Client: The target is a gamma carbonic anhydrase family protein from Planctomycetota, with this sequence: MTDETRRVLLPRGEALVANSATVLGRVRLGARVSVWYSAVVRGDSDAISLGELTNVQDGAVIHADTGVPNDIGAWVTIGHGAVVHGRRVGDRCLIGIGAVVLGGAEIGDECIVAAGAVVREGAVIPPRSLVAGVPAKRLREVTPEEAAAFVSHAEHYWELAQGHQPPGWS

The starting minibinder is: MSKKTEELLDIRARIDLAMMYPGGAVALLKQKLRNPKNAGQAEEIRKEIKALEEAIEKLSALRQAVQQAIDEEEAKQ

Computed backbone of the complex, before any changes:
Amino acid sequence: MTDETRRVLLPRGEALVANSATVLGRVRLGARVSVWYSAVVRGDSDAISLGELTNVQDGAVIHADTGVPNDIGAWVTIGHGAVVHGRRVGDRCLIGIGAVVLGGAEIGDECIVAAGAVVREGAVIPPRSLVAGVPAKRLREVTPEEAAAFVSHAEHYWELAQGHQPPGWS
Amino acid sequence: MSKKTEELLDIRARIDLAMMYPGGAVALLKQKLRNPKNAGQAEEIRKEIKALEEAIEKLSALRQAVQQAIDEEEAKQ
């Protein structure tokens, strides 16, 4: 009866979802998406989509307001404990640990939302922006080297996720 | 938000970005170390992990100093 608690990622289509995560409602998970421990992706008020190779790290929360589907792009890293509750996150973005993206917000491609930043409701962040602070303010442009690193980081997270599958899986 | 605080937040973000590669690499190397197929490489893998963990420790200390500076600057406001 009492066995060790298993912390594993299990297949859901072409994605991997932690056994402790909650993914419910109208949620589309792209190929090689990973949803990590205790994360919540709750598509009960409206649809949520995650593009390929996006990782939703431990304890992160993704939700959508009624009438506002939440479209999250490919190669996005959503850091530990982040809250992504807007309408769009572009491709190749980094949402930092503990950052908050509030309802209706739009984040362009290749952006960094720094750790702990709060992107206000309805904010429109242009592509290649680094934003930080509460409320988030654009501090500088994201470099091409930084954006390329987001792709590499997302690929690393997928490789790591595959090592978290149950024994004998493959 | 003062210009000094903005500069410090940017520095903190740069440190966070610099920690991304070593942090991911350590996790993957530890995963490799658990695989018996890689036993012949174990000593080299452990040395690489140690070097990366030392880099992470230094970056973490720098981040803490930057956070202290942010806190001090915000207390002036």
């Amino acid at each position: 009866m009492t066995d060790e608690t298993r912390r594993v990622l299990l297949p859901r289509g072409e994605a991997l979802v932690a056994n402790s995560a909650t993914v419910l409602g109208r949620v589309r998970l792209g190929a090689r998406v990973s949803v990590w421990y205790s994360a919540v992706v709750r598509g009960d008020s409206d649809a949520i989509s995650l593009g390929e190779l996006t990782n939703v790290q431990d304890g992160a929360v993704i939700h959508a307001d009624t009438g506002v589907p939440n479209d999250i792009g490919a190669w996005v890293t959503i850091g530990h404990g982040a809250v992504v509750h807007g309408r769009r996150v572009g491709d190749r973005c980094l949402i930092g640990i503990g950052a908050v993206v509030l309802g209706g917000a739009e984040i362009g491609d290749e952006c960094i939302v720094a750790a702990g930043a709060v992107v206000r409701e309805g904010a429109v962040i242009p592509p290649r922006s680094l934003v930080a602070g509460v409320p988030a303010k654009r501090l500088r442009e994201v470099t091409p080297e930084e954006a390329a690193a987001f792709v590499s980081h997302a690929e690393h997270y997928w490789e790591l996720a595959q090592g978290h599958q149950p024994p004998g899986w493959s | 938000m003062s210009k000094k605080t903005e500069e410090l937040l940017d520095i903190r973000a740069r440190i966070d970005l610099a920690m991304m590669y070593p942090g991911g690499a350590v996790a993957l190397l530890k995963q490799k170390l658990r695989n018996p197929k890689n036993a012949g490489q174990a000593e080299e893998i452990r040395k690489e992990i140690k070097a990366l963990e030392e880099a992470i420790e230094k970056l973490s200390a720098l981040r803490q100093a930057v956070q202290q500076a942010i806190d001090e600057e915000e207390a002036k406001q």

Consultant: All the structures and outcomes here are computed predictions, and none comes from a binding experiment.

Client: What happens on mutating the binder's glutamine 31 to tryptophan?

Consultant: That design ranks lower. Gln31, in the binder's first helix, lies against the target's Leu160 and Gly163, while tryptophan keeps only Gly163. The rigid ring probably fits this helical surface less well.

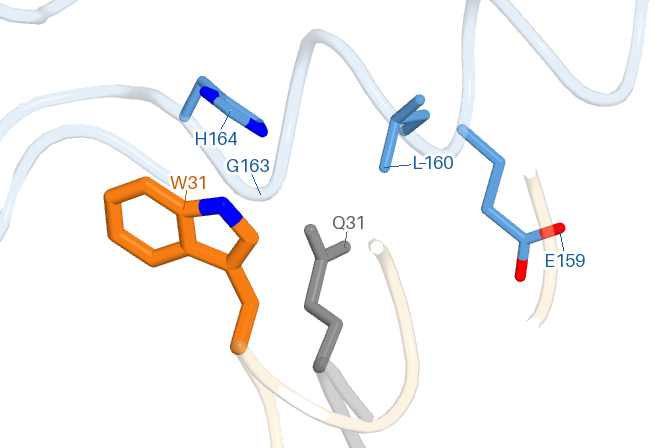
Glutamine 31 to tryptophan near target Glu159, Leu160, Gly163 and His164, with the old side chain gray, the new one orange and target residues blue. In every panel, a dashed line is a polar contact in that particular model; a bond that most other predictions lack is treated as absent in the text.

Client: And aspartate 10 to tyrosine?

Consultant: It ranks far lower. Asp10 forms a salt bridge with the target's Arg140, which neutral tyrosine cannot replace. The mutant has no reliable predicted placement, suggesting that the charge pair helps anchor the helix.

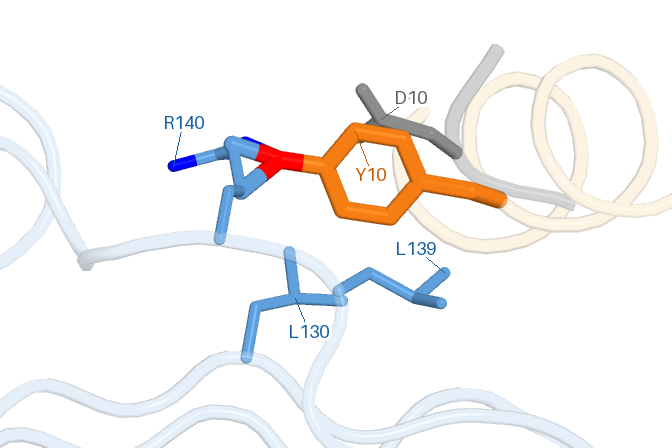
Aspartate 10 to tyrosine, with target Leu130, Leu139 and Arg140.

Client: What about methionine 20 to asparagine?

Consultant: Binding is predicted to be weaker. Both side chains touch the target's His153, but short, polar asparagine presumably covers the ring less well than methionine.

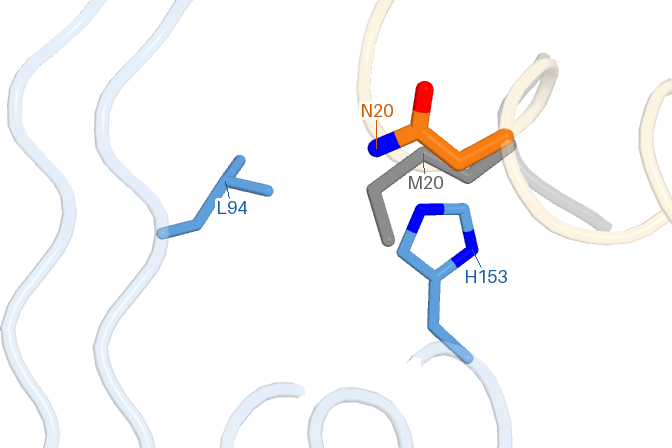
Methionine 20 to asparagine, with target Leu94 and His153.

Client: And methionine 20 to serine?

Consultant: This one ranks much lower, and its position on the target becomes uncertain. Serine is smaller still, so both mutations suggest that the surface around the target's His153 favors a long, nonpolar partner.

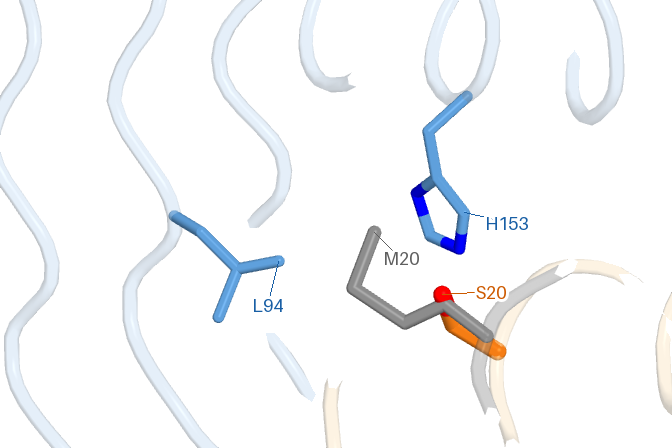
Methionine 20 to serine, with target Leu94 and His153.

Client: How does alanine 27 to valine fare?

Consultant: It is predicted to bind more weakly. Valine rests on the target's Leu160 as alanine does, but the binder's Gln31 loses touch with the target's Gly163. Branching close to the backbone may disturb how the helices meet.

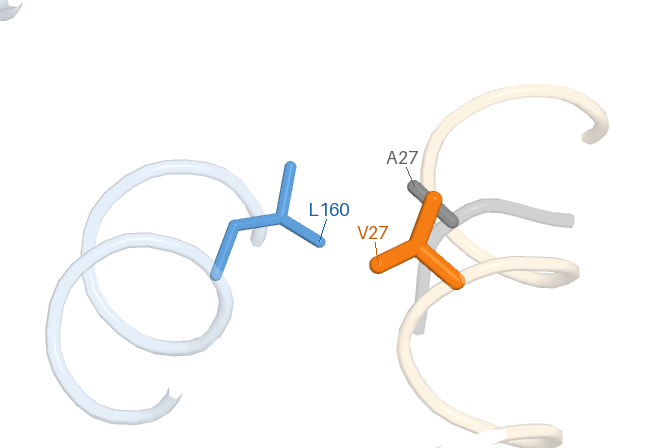
Alanine 27 to valine, with target Leu160.

Client: Suppose aspartate 10 to isoleucine is paired with leucine 17 to isoleucine?

Consultant: The pair ranks far lower, with no dependable bound arrangement. Originally Asp10 pairs with the target's Arg140, and Leu17 touches its Ile112 and Glu146. Losing the charge is a plausible cause, but the two effects cannot be separated.

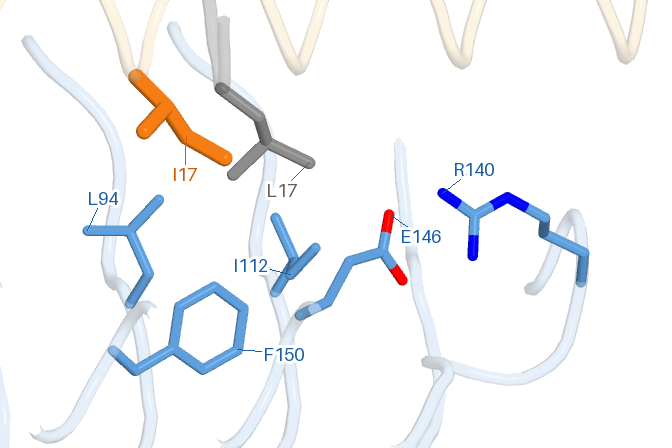
Leucine 17 to isoleucine, with target Leu94, Ile112, Arg140, Glu146 and Phe150.

Client: What does alanine 27 to methionine do?

Consultant: The ranking is about the same, so the starting sequence remains the working design. Methionine, like alanine, meets the target's Leu160. Since this long, flexible side chain is tolerated, valine's difficulty is more likely shape than size.

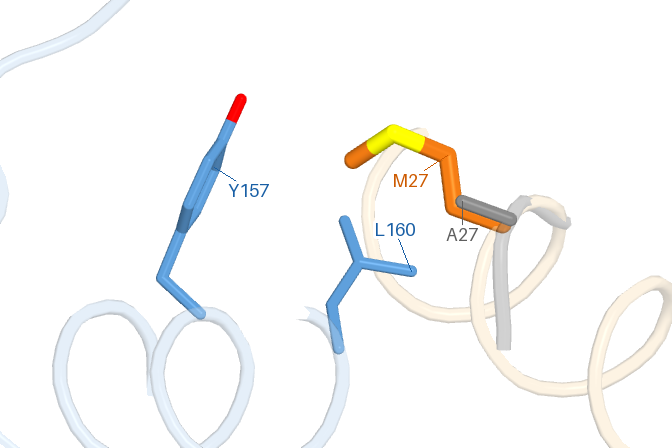
Alanine 27 to methionine, with target Tyr157 and Leu160.

Client: And arginine 12 to tyrosine?

Consultant: Predicted binding is much weaker. Arg12 donates a hydrogen bond to the backbone of Ala115, in a target loop. With tyrosine the complex cannot be placed with confidence, leaving it unclear whether the lost bond or the bulky ring is responsible.

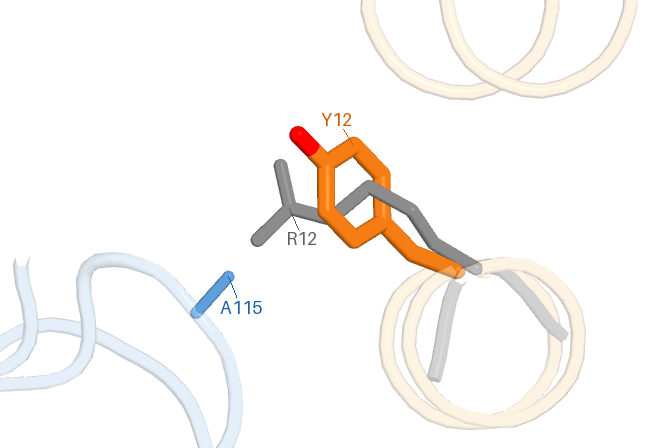
Arginine 12 to tyrosine, with target Ala115.

Client: What about arginine 12 to asparagine together with alanine 13 to valine?

Consultant: This ranks higher and becomes the working design. Asn12 makes no lasting contact, so the bond to the target's Ala115 is dispensable here. Ala13 only grazes the target's Ala114 and Leu130, whereas valine settles against both and against Ile112, which the binder's Leu17 relinquishes.

Farther along, the binder's Arg34 gains a hydrogen bond to the target's Gly168 backbone and lies against its Trp169. Better filling of a nonpolar patch may explain the gain, though neither mutation is tested alone.

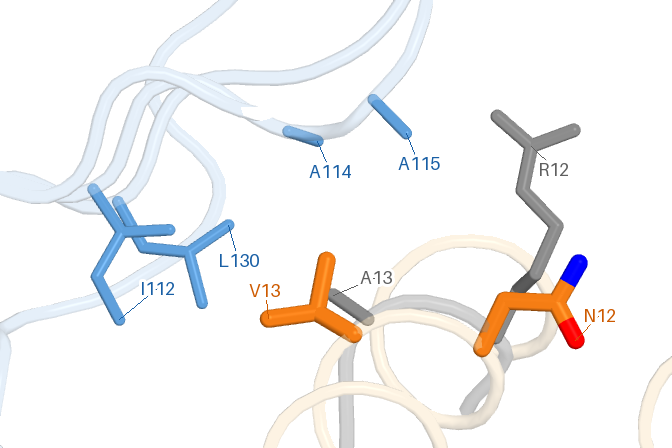
Arginine 12 to asparagine and alanine 13 to valine, with target Ile112, Ala114, Ala115 and Leu130.

Client: How about glycine 24 to leucine?

Consultant: It is predicted to bind more tightly, and the working design takes it on. Glycine has no side chain and no stable contact, while leucine nestles among His153, His156, Tyr157 and Leu160 on the target's helix. It probably fills a vacant space, and leucine also favors helical structure more than glycine does.

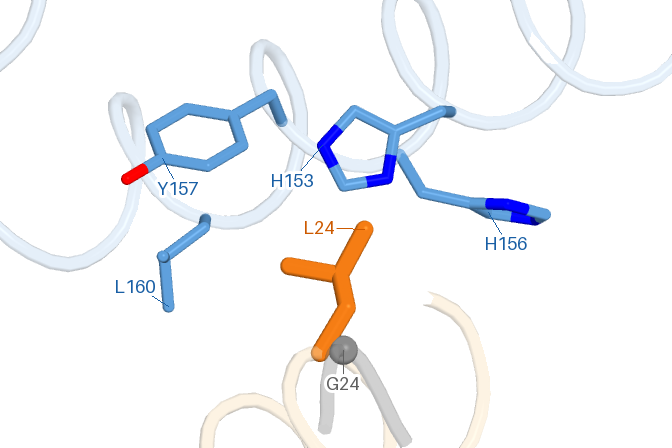
Glycine 24 to leucine, with target His153, His156, Tyr157 and Leu160.

Client: And aspartate 16 to glutamate with leucine 28 to isoleucine?

Consultant: Together they rank lower than the working design. Either acidic residue merely brushes the target's Ala115. Isoleucine keeps leucine's contacts with the target's Glu159 and Leu160 and adds His156, so the contacts do not explain the drop.

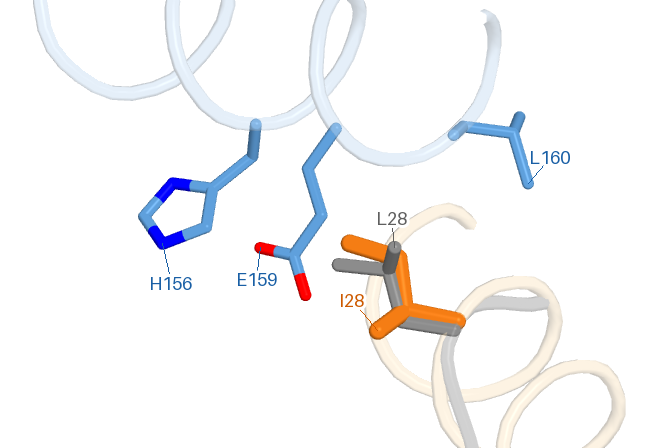
Leucine 28 to isoleucine, with target His156, Glu159 and Leu160.

Client: What comes of threonine 5 to isoleucine?

Consultant: The ranking is essentially unchanged, and Thr5 stays. Neither side chain keeps contact with the target, so the extra nonpolar surface apparently has nothing to meet.

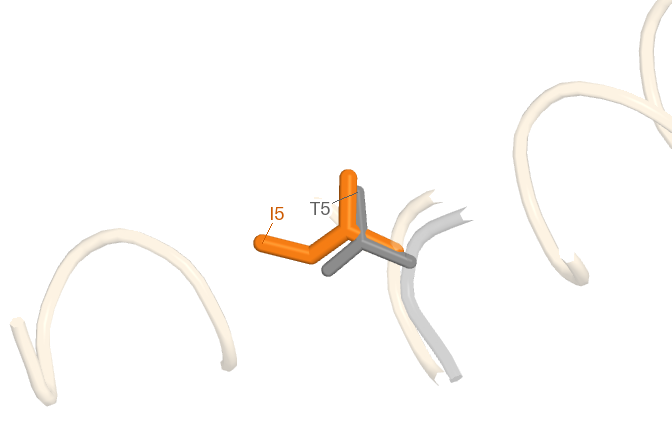
Threonine 5 to isoleucine, with no target residue near enough to draw.

Client: And aspartate 10 to serine plus valine 13 to leucine?

Consultant: That design is predicted to bind far more weakly. Serine gives up the salt bridge to the target's Arg140 and only skims it and Leu139. Leucine meets the same target residues as valine: Ile112, Ala114 and Leu130. The missing charge is the likelier cause, in line with the other Asp10 replacements, though leucine may contribute.

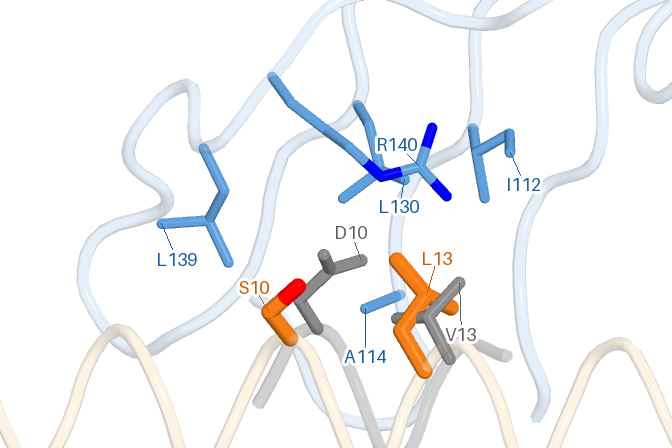
Aspartate 10 to serine and valine 13 to leucine, with target Ile112, Ala114, Leu130, Leu139 and Arg140.

Client: What about proline 22 to arginine?

Consultant: It ranks higher, giving a new working design. Neither residue holds a contact with the target, and the binder's Leu17 and Lys30 lose theirs with the target's Glu146 and Trp169, respectively. The interface therefore offers no explanation. Proline lacks the backbone hydrogen that a helix uses for bonding, so removing it may steady the binder's first helix.

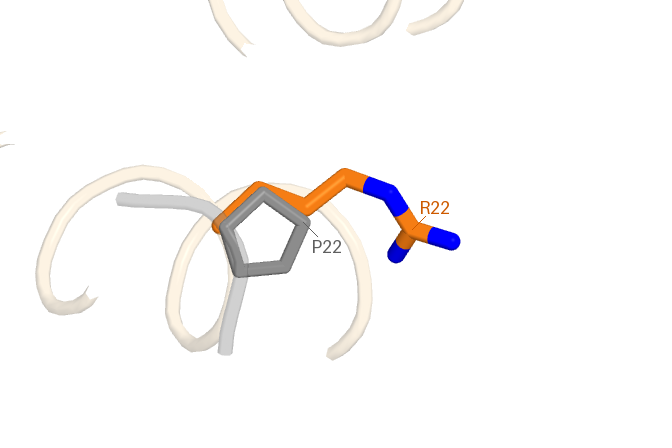
Proline 22 to arginine, with no target residue near enough to draw.

Client: How does tyrosine 21 to aspartate compare?

Consultant: Predicted binding is about level, so Tyr21 is retained. Its ring lies on the target's Ala149 and His153, contacts that aspartate forfeits. Meanwhile, the binder's Leu17 regains the target's Glu146, and its Glu6 stops packing against the target's Lys137. The ring seems to contribute little, or these shifts offset its loss.

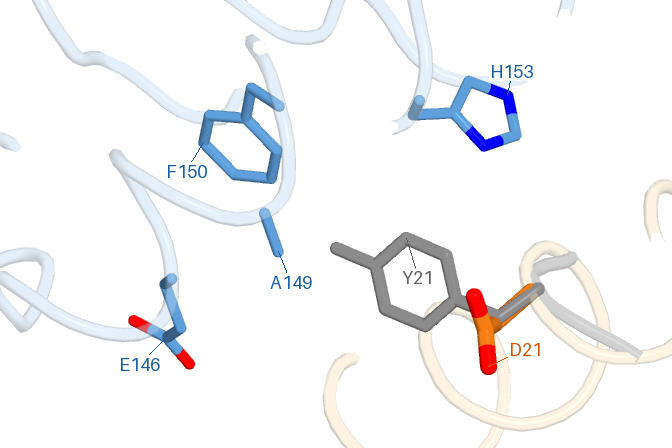
Tyrosine 21 to aspartate, with target Glu146, Ala149, Phe150 and His153.

Client: And leucine 17 to methionine?

Consultant: There is no appreciable change in rank, and the working design keeps Leu17. Leucine only lightly touches the target's Leu94, Ile112, Glu146 and Phe150, while methionine fits against them all. That fuller contact brings no predicted benefit.

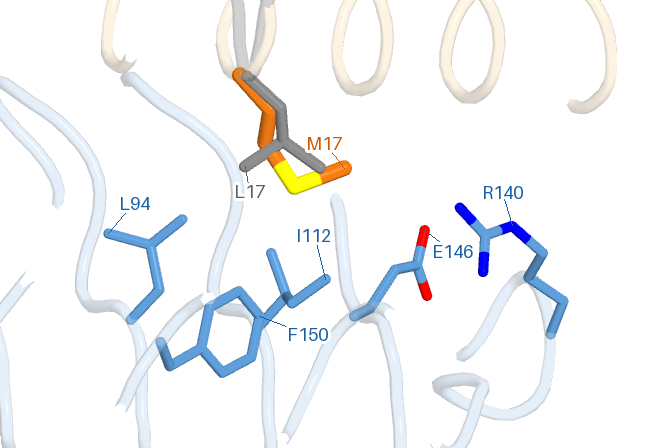
Leucine 17 to methionine, with target Leu94, Ile112, Arg140, Glu146 and Phe150.

Client: Which design is best overall?

Consultant: The one combining arginine 12 to asparagine, alanine 13 to valine, proline 22 to arginine and glycine 24 to leucine. It ranks far higher than the start, and its interface is predicted with confidence.

Its sequence is: MSKKTEELLDINVRIDLAMMYRGLAVALLKQKLRNPKNAGQAEEIRKEIKALEEAIEKLSALRQAVQQAIDEEEAKQ

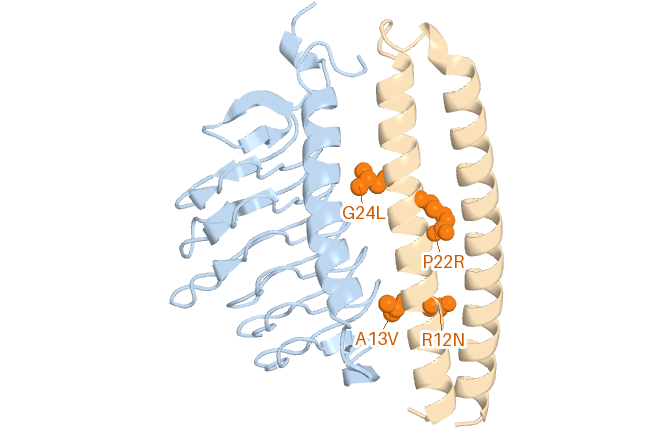
The final complex, with the target pale blue, the binder pale orange and side chains that differ from the start as orange spheres.

Client: So what does this target want from a binder?

Consultant: The predictions favor a long helix combining charge pairs with nonpolar packing. Near its start, acidic Asp10 pairs with the target's Arg140, and every design replacing it ranks far lower. Binder Glu6 likewise pairs with target Lys137, though it is never varied.

Along the middle, they favor valine at 13, alongside Asn12, facing the target's Ala114 and Leu130; long, nonpolar methionine at 20 against its Leu94 and His153; and leucine at 24 among its His153, His156, Tyr157 and Leu160. Toward the end, the binder's Ala27, Leu28 and Gln31 gather around the target's Leu160, while Arg34 reaches the target loop at Gly168 and Trp169. Arginine is preferred to proline at 22, and positions 5, 17 and 21 show some tolerance.

In the binder, the predictions argue against losing the negative charge at 10, tyrosine at 12, short polar residues at 20, valine at 27, tryptophan at 31, and Glu16 combined with Ile28.